User: The target is an HPt domain-containing protein from Burkholderiales.

Target sequence: MTASQPAALLDPEAIRRLRELDPSGGNKLLERVVAAFSNSLDRLLPDLARAREGATPDLAVVRHVSHTLKSSSASLGAMALSARCADIETMVRDGRVDGLSEQLDAMLQDIQQVRAALAALL

Starting minibinder: SEEEEMRRAMRILDEIFEGGEEEGGEFDEEELDLALRYLRYLIQKAKSPDAFLRALHKAAVVQRRRAARQ

Predicted starting complex, target first:
């Protein structure tokens, strides 16, 4: 049991690979990626909050949110967040709600940390 | 032709991502470079944030495969 070093919230190799897609910086790709992620969160997080208000969560909305964030977080190198989104998507596909609220809370914590890391890059 | 190269890139990408984001299959450097050229095109032409981020994710996967071969 070794405590892993705190993994960077954003894998530096993923950021470097993004820069390779726009090596001159002329397409402002990193800024566009950060903006697209922020825009996606601005749409998804209110929907998720509403989906969680009932006695049972709206699993279709939870599934959509987790599916979308799985891909977008992976593109930024936020691999812990992406893995959690994949786990949540699997729970929802199986129709399971036990432990889902805790997983969603953890996802929201991961999201807050990723947002802070992205702001620091710009 | 450009159209034929695009269709070939699409088939390569479909094969890479069939059944999820699996690590199976081997592609040579030319095939991965072709797939990346197509993905850069999709990134440039994406009409929505979701399409943009999906194309970026796929590009990252292909870049990792290419790096693993070197």
């Amino acid at each position: 049991m070794t405590a892993s070093q705190p993994a960077a919230l954003l894998d530096p190799e993923a950021i470097r690979r993004l820069r390779e897609l726009d090596p001159s910086g002329g397409n402002k790709l990193l800024e566009r990626v950060v903006a697209a992620f922020s825009n996606s969160l601005d749409r998804l997080l209110p929907d998720l909050a509403r989906a969680r208000e009932g006695a049972t969560p709206d699993l279709a909305v939870v599934r959509h949110v987790s599916h979308t964030l799985k891909s977008s977080s992976a593109s930024l190198g936020a691999m812990a967040l992406s893995a959690r989104c994949a786990d949540i998507e699997t729970m929802v596909r199986d129709g399971r709600v036990d432990g889902l609220s805790e997983q969603l809370d953890a996802m929201l914590q991961d999201i807050q940390q990723v947002r802070a890391a992205l702001a620091a890059l710009l | 032709s450009e159209e034929e190269e695009m269709r070939r890139a699409m088939r390569i990408l479909d094969e890479i991502f069939e059944g999820g984001e699996e690590e199976g299959g081997e592609f040579d450097e030319e095939e991965l470079d072709l797939a990346l050229r197509y993905l850069r095109y999709l990134i440039q032409k994406a009409k929505s944030p979701d399409a943009f981020l999906r194309a970026l994710h796929k590009a990252a996967v292909v870049q990792r495969r290419r790096a693993a071969r070197q």

Reply: All structures and binding outcomes here are computed, not measured.

User: Take the best design so far as the template. How does a variant with methionine in place of Asp50 and glutamate in place of Phe52 stack up against it?

Reply: Far behind in predicted binding. In the binder's third helix, Asp50 forms a salt bridge with the target's Arg43, while Phe52 lies against its Leu29, Arg32, Val33 and Ala36. The variant has no reliable docked position. Losing the charge pair could hurt, as could putting a charge on a largely greasy patch.

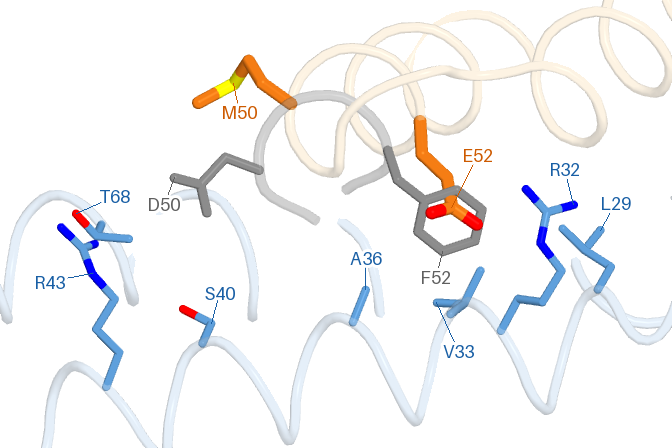
Glutamate for Phe52 and methionine for Asp50 near the target's Leu29, Arg32, Val33, Ala36 and Arg43, with old side chains gray, new ones orange and target residues blue. In every panel, a dashed line is a polar contact in that particular model; some don't hold up in repeat predictions, and the text doesn't count them.

User: Do leucine in place of His57 and valine in place of Ala59 undermine what the template does well?

Reply: Yes, predicted binding falls sharply. Both lie in the third helix, where His57 has no steady partner and Ala59 touches the target's Leu21. No convincing complex emerges. Branched valine may crowd Leu21, but the paired substitutions leave the cause open.

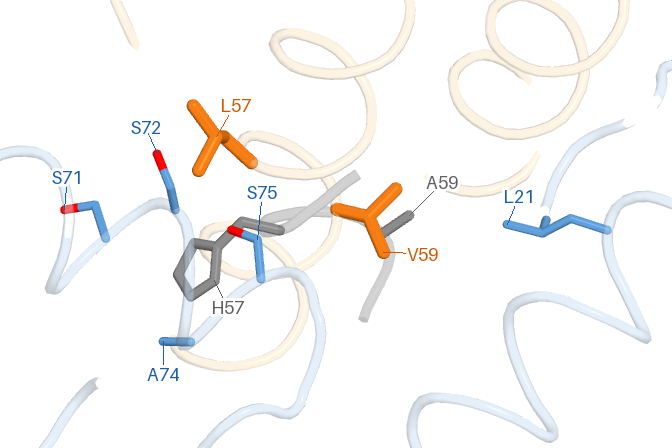
Leucine for His57 and valine for Ala59, with the target's Leu21, Ser71 and Ser75.

User: Is a variant with histidine in place of Phe52 and glutamate in place of Gln63 an improvement?

Reply: No, it is predicted to be a big step backward, with no settled pose. Histidine offers a more polar ring to the target's Leu29 and Val33. Gln63, further along the third helix, rests against the target's Arg17 and Leu21 and hydrogen-bonds to Arg17's backbone, a bond glutamate may not sustain.

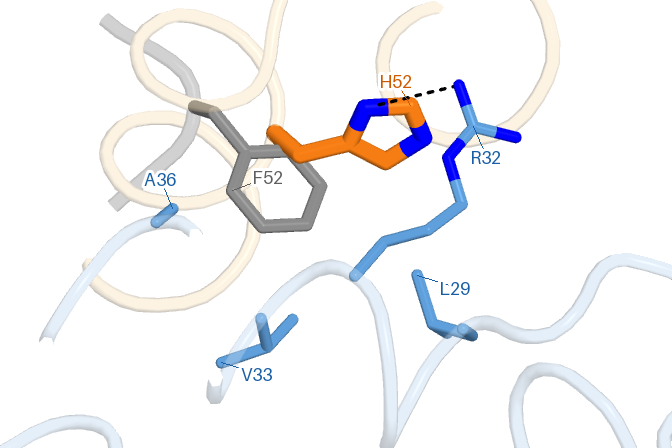
Histidine for Phe52, with the target's Leu29, Arg32, Val33 and Ala36.

User: I'm worried tryptophan in place of Gln63 might wreck binding. Should I be?

Reply: Yes, binding is predicted to worsen, and the binder's placement becomes uncertain. Glutamine's slim amide reaches the backbone of the target's Arg17. A bulky indole probably cannot reproduce that geometry beside Leu21.

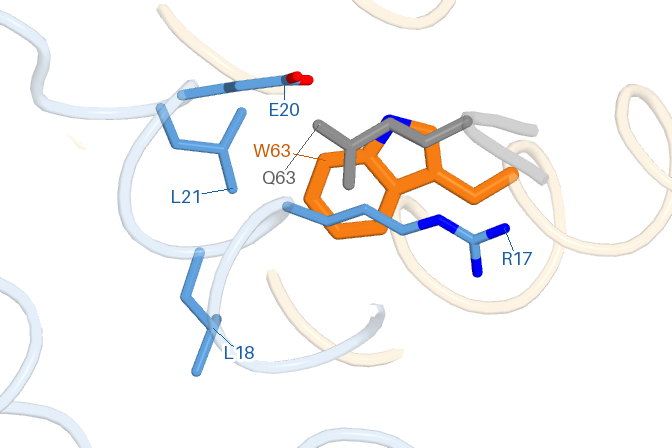
Tryptophan for Gln63, with the target's Arg17, Leu18, Glu20 and Leu21.

User: Should arginine in place of Gly19, together with valine in place of Phe52, be avoided?

Reply: No, the pair greatly boosts predicted binding and becomes the template. Binder position 19, in a loop, has no steady target contact before or after. Val52 keeps the target's Val33 and Ala36 but gives up Leu29 and Arg32. The binder's Ile43 now meets Leu29, and its Gln44 and Ala46 gain backbone hydrogen bonds to Arg32. The smaller valine may let the second helix and following loop settle closer, though neither substitution is tried alone.

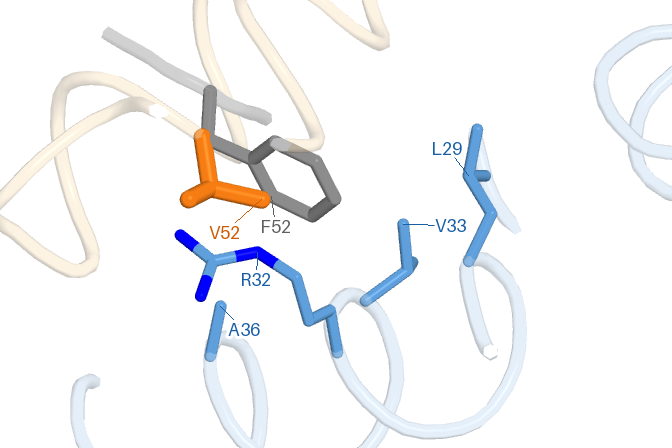
Valine for Phe52, with the target's Leu29, Arg32, Val33 and Ala36.

User: How does a variant with leucine in place of Ala46 and threonine in place of Leu53 compare with the new template?

Reply: It trails badly in the predictions and finds no dependable pose. Ala46, in the loop, bonds through its backbone to the target's Arg32. Leu53, in the third helix, nestles against the target's Ala36, Phe37 and Ser72. Leucine might disturb the loop, or the shorter, polar threonine might underfill that pocket.

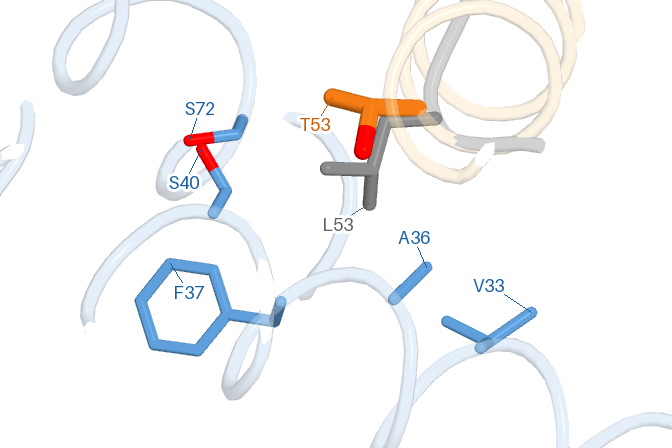
Threonine for Leu53, with the target's Ala36, Phe37 and Ser72.

User: Do threonine in place of Gln44 and tryptophan in place of Ala46 undermine the template?

Reply: Yes, severely, according to the predictions, which cannot place this variant reliably. Gln44, in the second helix, touches and hydrogen-bonds to the target's Asn27, and both original residues bond to Arg32 through their backbones. Threonine may fall short of Asn27, or tryptophan may crowd the loop.

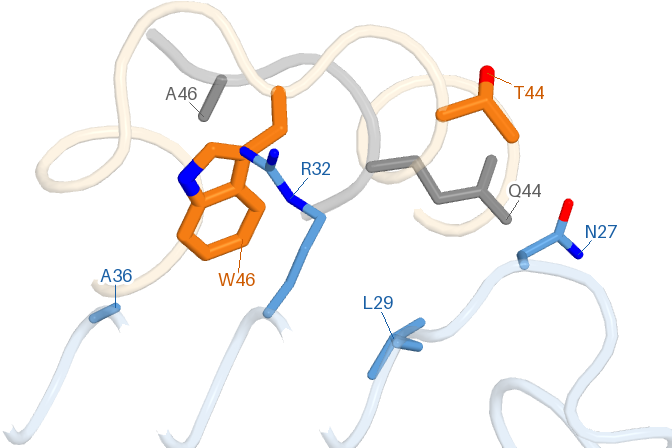
Threonine for Gln44 and tryptophan for Ala46, overlaid on the template's pose near the target's Asn27 and Arg32.

User: Is lysine in place of Ile43, with isoleucine in place of Leu56, an improvement?

Reply: No, computed binding is far poorer, with no clear docking. Ile43, in the second helix, covers the target's Leu29 and makes a backbone bond to its Arg32. Leu56, in the third, contacts the target's Val33, Ser75 and Leu76. Lysine brings positive charge near Arg32 and isoleucine branches closer to the backbone, so either could spoil the fit.

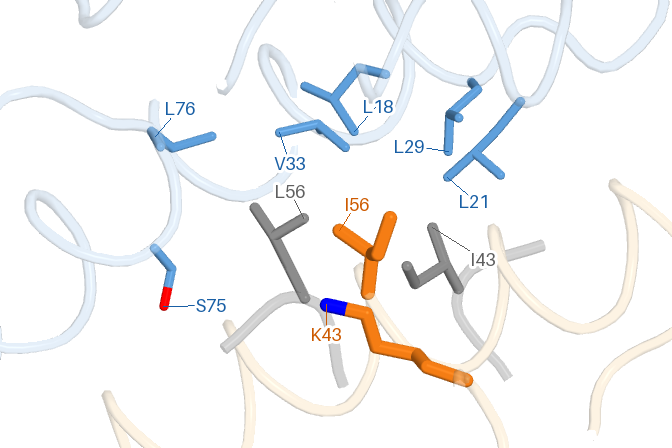
Lysine for Ile43 and isoleucine for Leu56, with the target's Leu29, Val33, Ser75 and Leu76.

User: Should I worry about lysine in place of Leu56 alone?

Reply: Yes, binding is predicted to worsen drastically, and no trustworthy pose remains. Leucine suits the hydrocarbon side chains of the target's Val33 and Leu76. Burying lysine's charge there would probably mean shedding water with no acidic partner to compensate.

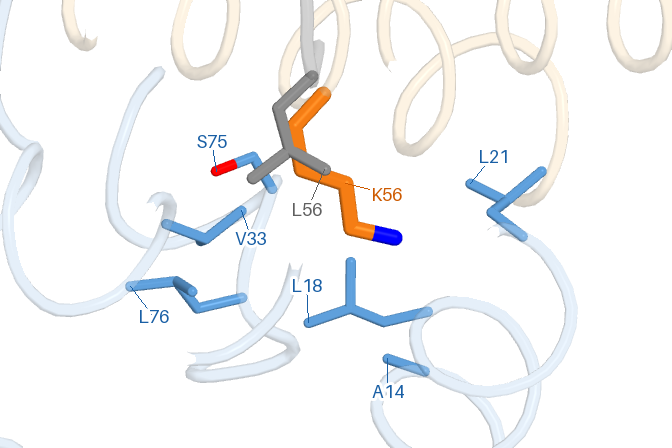
Lysine for Leu56, with the target's Val33, Ser75 and Leu76.

User: Should glutamate in place of Gln63, by itself, be avoided?

Reply: Yes, predicted binding drops steeply and the docking is unresolved. An acid beside the target's Arg17 sounds attractive, but Gln63 bonds to that residue's backbone. Glutamine can donate a hydrogen bond to a carbonyl and charged glutamate cannot, which may explain the loss.

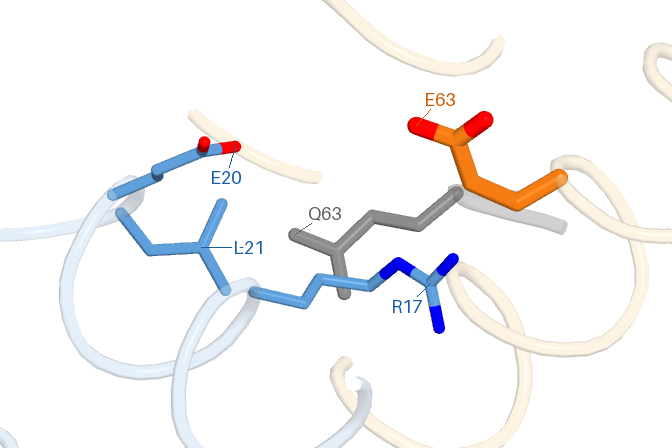
Glutamate for Gln63, with the target's Arg17, Glu20 and Leu21.

User: How does a variant with isoleucine in place of Glu2 and glutamine in place of His57 stack up?

Reply: Far behind the template in the predictions, without a credible pose. Glu2, in the first helix, has no steady target contact, but in this template His57 hydrogen-bonds to the target's Ser71. Glutamine may miss that bond, although an indirect effect of Ile2 remains possible.

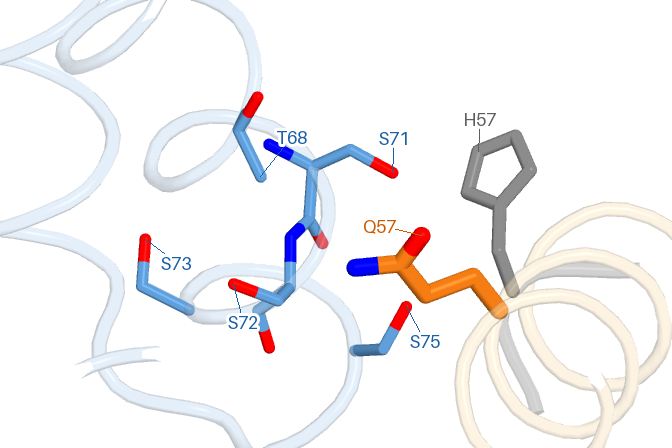
Glutamine for His57, overlaid on the template's pose near the target's Ser71, Ser72 and Ser75.

User: Does phenylalanine in place of Leu53 undermine what the template does well?

Reply: No, it builds on it, improving predicted binding, and this variant becomes the template. The ring keeps leucine's contacts with the target's Ala36, Phe37 and Ser72 and also reaches Val33, Ser75 and Leu76. Nearby, the binder's Pro49 picks up the target's Ser40, and Leu56 trades Leu76 for Leu18. The binder's Arg40 stops packing against Leu21, and Asp50 loses its salt bridge to the target's Arg43. Filling the pocket more completely seems to outweigh those losses.

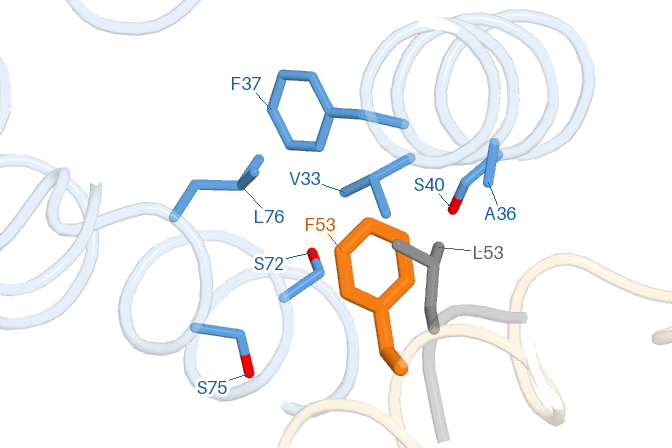
Phenylalanine for Leu53, with the target's Val33, Ala36, Phe37, Ser72, Ser75 and Leu76.

User: Is tryptophan in place of Ile43 an improvement on that?

Reply: No, it is a large predicted setback. Trp43 still touches the target's Leu29, but the binder shifts, and positions 43 and 46 lose their backbone bonds to the target's Arg32. The binder's Arg40 also leaves Leu29, and Gln44 no longer packs against Asn27. The ring seems too bulky for this stretch to stay seated.

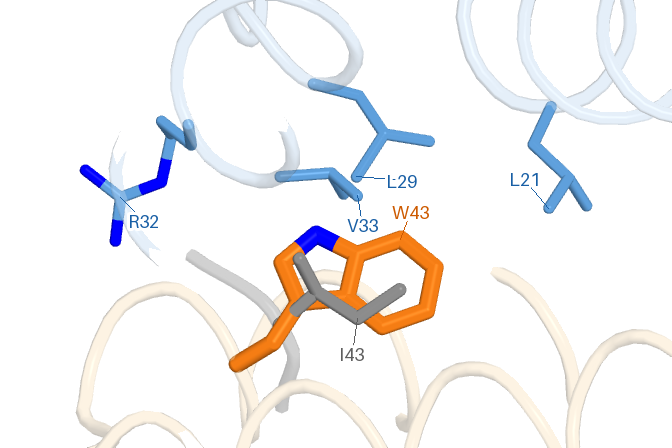
Tryptophan for Ile43, with the target's Leu29 and Arg32.

User: I'm worried tyrosine in place of Leu56 might wreck binding. Should I be?

Reply: Yes, binding is expected to be much weaker. Tyrosine keeps the target's Leu18 and Ser75, adds Leu21 and hydrogen-bonds to Ser75's backbone, but loses Val33. The binder's Gln44 gains Leu29 while dropping its backbone bond to Arg32. The new contacts apparently cannot make up for leucine's fit.

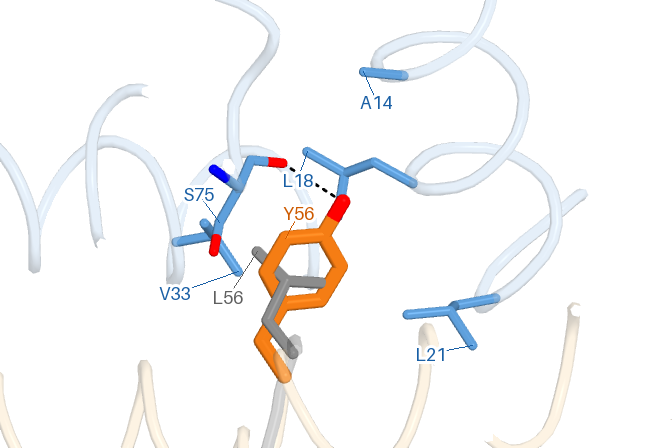
Tyrosine for Leu56, with the target's Leu18, Leu21, Val33 and Ser75.

User: Should serine in place of Phe53 be avoided?

Reply: Yes, computed binding plunges. Serine only grazes the target's Ser71, Ser72 and Ser75, giving up the ring's contacts with Val33, Ala36, Phe37 and Leu76. So small and polar a side chain probably leaves the hydrophobic pocket unfilled.

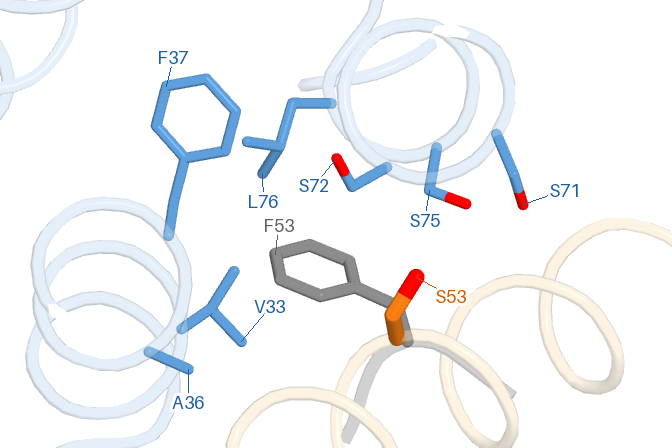
Serine for Phe53, with the target's Phe37, Ser71, Ser72 and Ser75.

User: How does glutamine in place of Leu56 compare with the template?

Reply: It lags far behind in predicted binding. Like tyrosine, glutamine keeps the target's Leu18 and Ser75 and bonds to Ser75's backbone, yet loses Val33. The shared pattern suggests that nonpolar packing matters more here than an extra hydrogen bond.

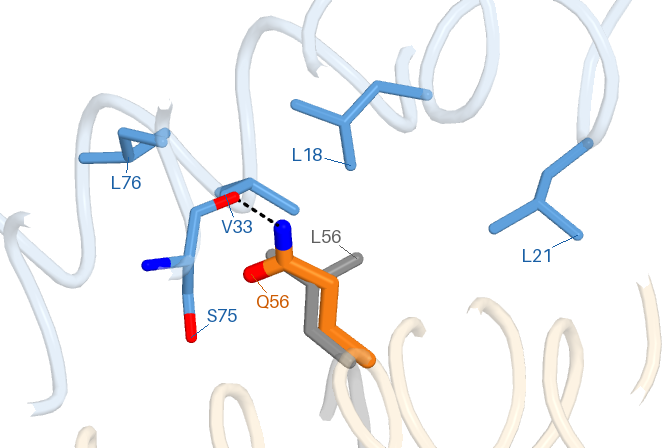
Glutamine for Leu56, with the target's Leu18, Val33 and Ser75.

User: Does isoleucine in place of Phe53 undermine the template?

Reply: Yes, predicted binding declines, though less than with serine. Isoleucine retains only the target's Ala36 and Ser72, while the binder's Leu56 regains Leu76. Being hydrophobic seems insufficient without the ring's reach to Phe37 and the rest of the pocket.

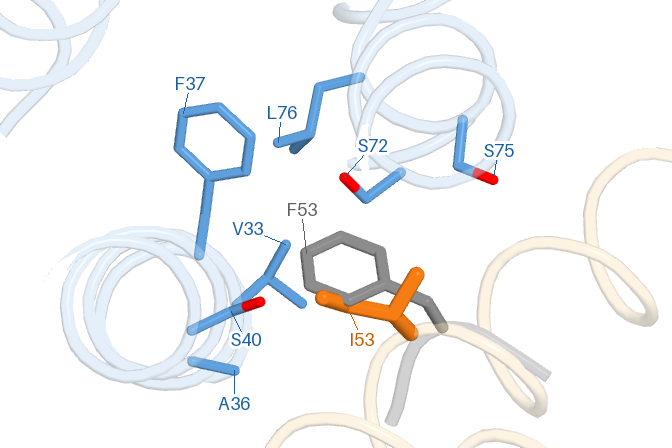
Isoleucine for Phe53, with the target's Ala36, Phe37, Ser72 and Leu76.

User: Is a variant with glutamate in place of Ile43 and leucine in place of Val52 an improvement?

Reply: No, it is predicted to be far worse, with no well-defined complex. Glutamate sets a charge where isoleucine covers the target's Leu29, and leucine adds bulk where valine fits against Val33 and Ala36. Either or both could be responsible.

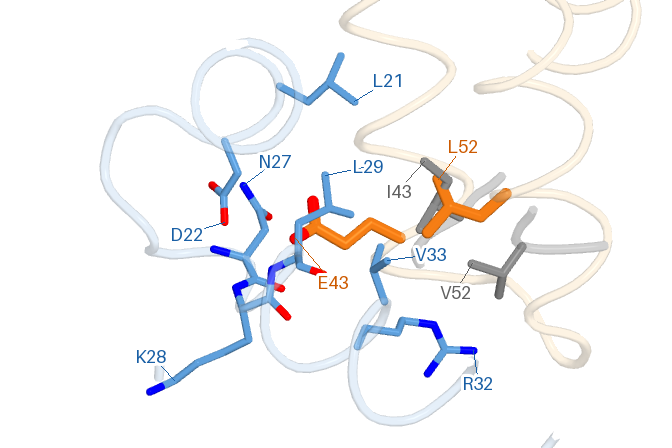
Glutamate for Ile43 and leucine for Val52, overlaid on the template's pose near the target's Leu29, Arg32 and Val33.

User: Should I worry about asparagine in place of Ile43 with alanine in place of Leu56?

Reply: Yes, predicted binding deteriorates badly, and the binder has no definite position. Asparagine is a polar partner for the target's Leu29, and alanine is probably too short to span Leu18, Val33 and Ser75. Their separate effects are unknown.

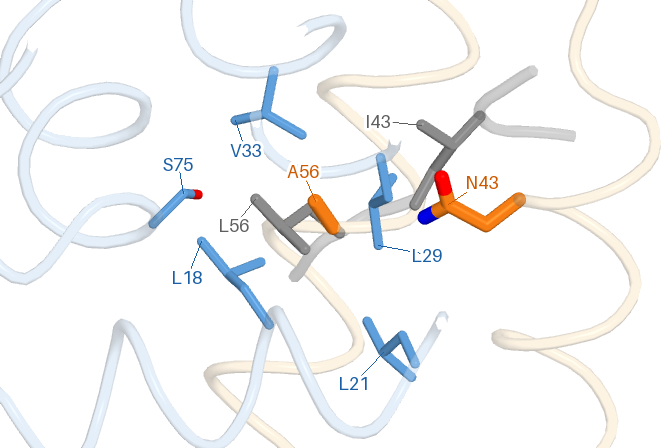
Asparagine for Ile43 and alanine for Leu56, with the target's Leu18, Leu29, Val33 and Ser75.

User: Which design comes out best overall?

Reply: The one carrying Arg19, Val52 and Phe53. It has a confidently modelled interface and is predicted to bind far better than the starting design.

Final sequence: SEEEEMRRAMRILDEIFERGEEEGGEFDEEELDLALRYLRYLIQKAKSPDAVFRALHKAAVVQRRRAARQ

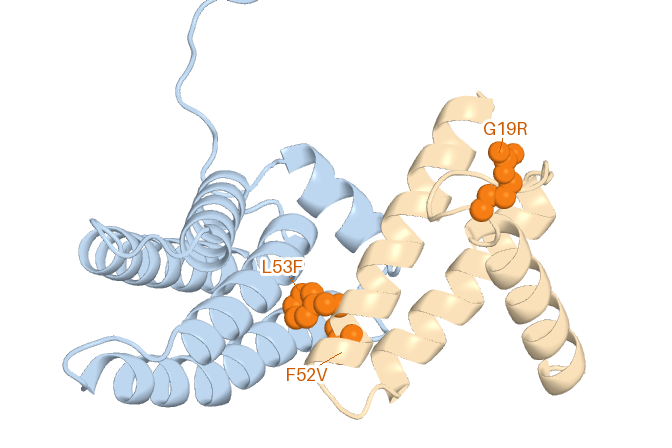
The final complex, with the target pale blue, the binder pale orange and side chains that differ from the start as orange spheres.

User: What does this target want from a binder?

Reply: The predictions favor a closely fitted hydrophobic core on the binder's third helix: aromatic Phe53 in the pocket around the target's Phe37 and Leu76, Leu56 against its Leu18 and Val33, and compact Val52 over its Val33 and Ala36. Valine's benefit appears only alongside Arg19.

Around that core, they favor a medium-sized nonpolar residue, Ile43, on the target's Leu29, with the backbone of binder positions 43, 44 and 46 bonded to its Arg32. Neutral amides suit the edges, with Gln44 meeting the target's Asn27 and Gln63 the backbone of its Arg17. The binder's Leu36, Arg40 and Ala59 also contact the target's Leu21, and Pro49 lies against its Ala36, Asn39 and Ser40. The binder's Arg64 sits near the like-charged Arg17, a possible weakness that no variant examines.

The predictions argue against shrinking Phe53, putting charged or polar residues at 56, tryptophan at 43 or 63, and glutamate at 63. They favor filling the central pocket while keeping the surrounding backbone hydrogen bonds intact.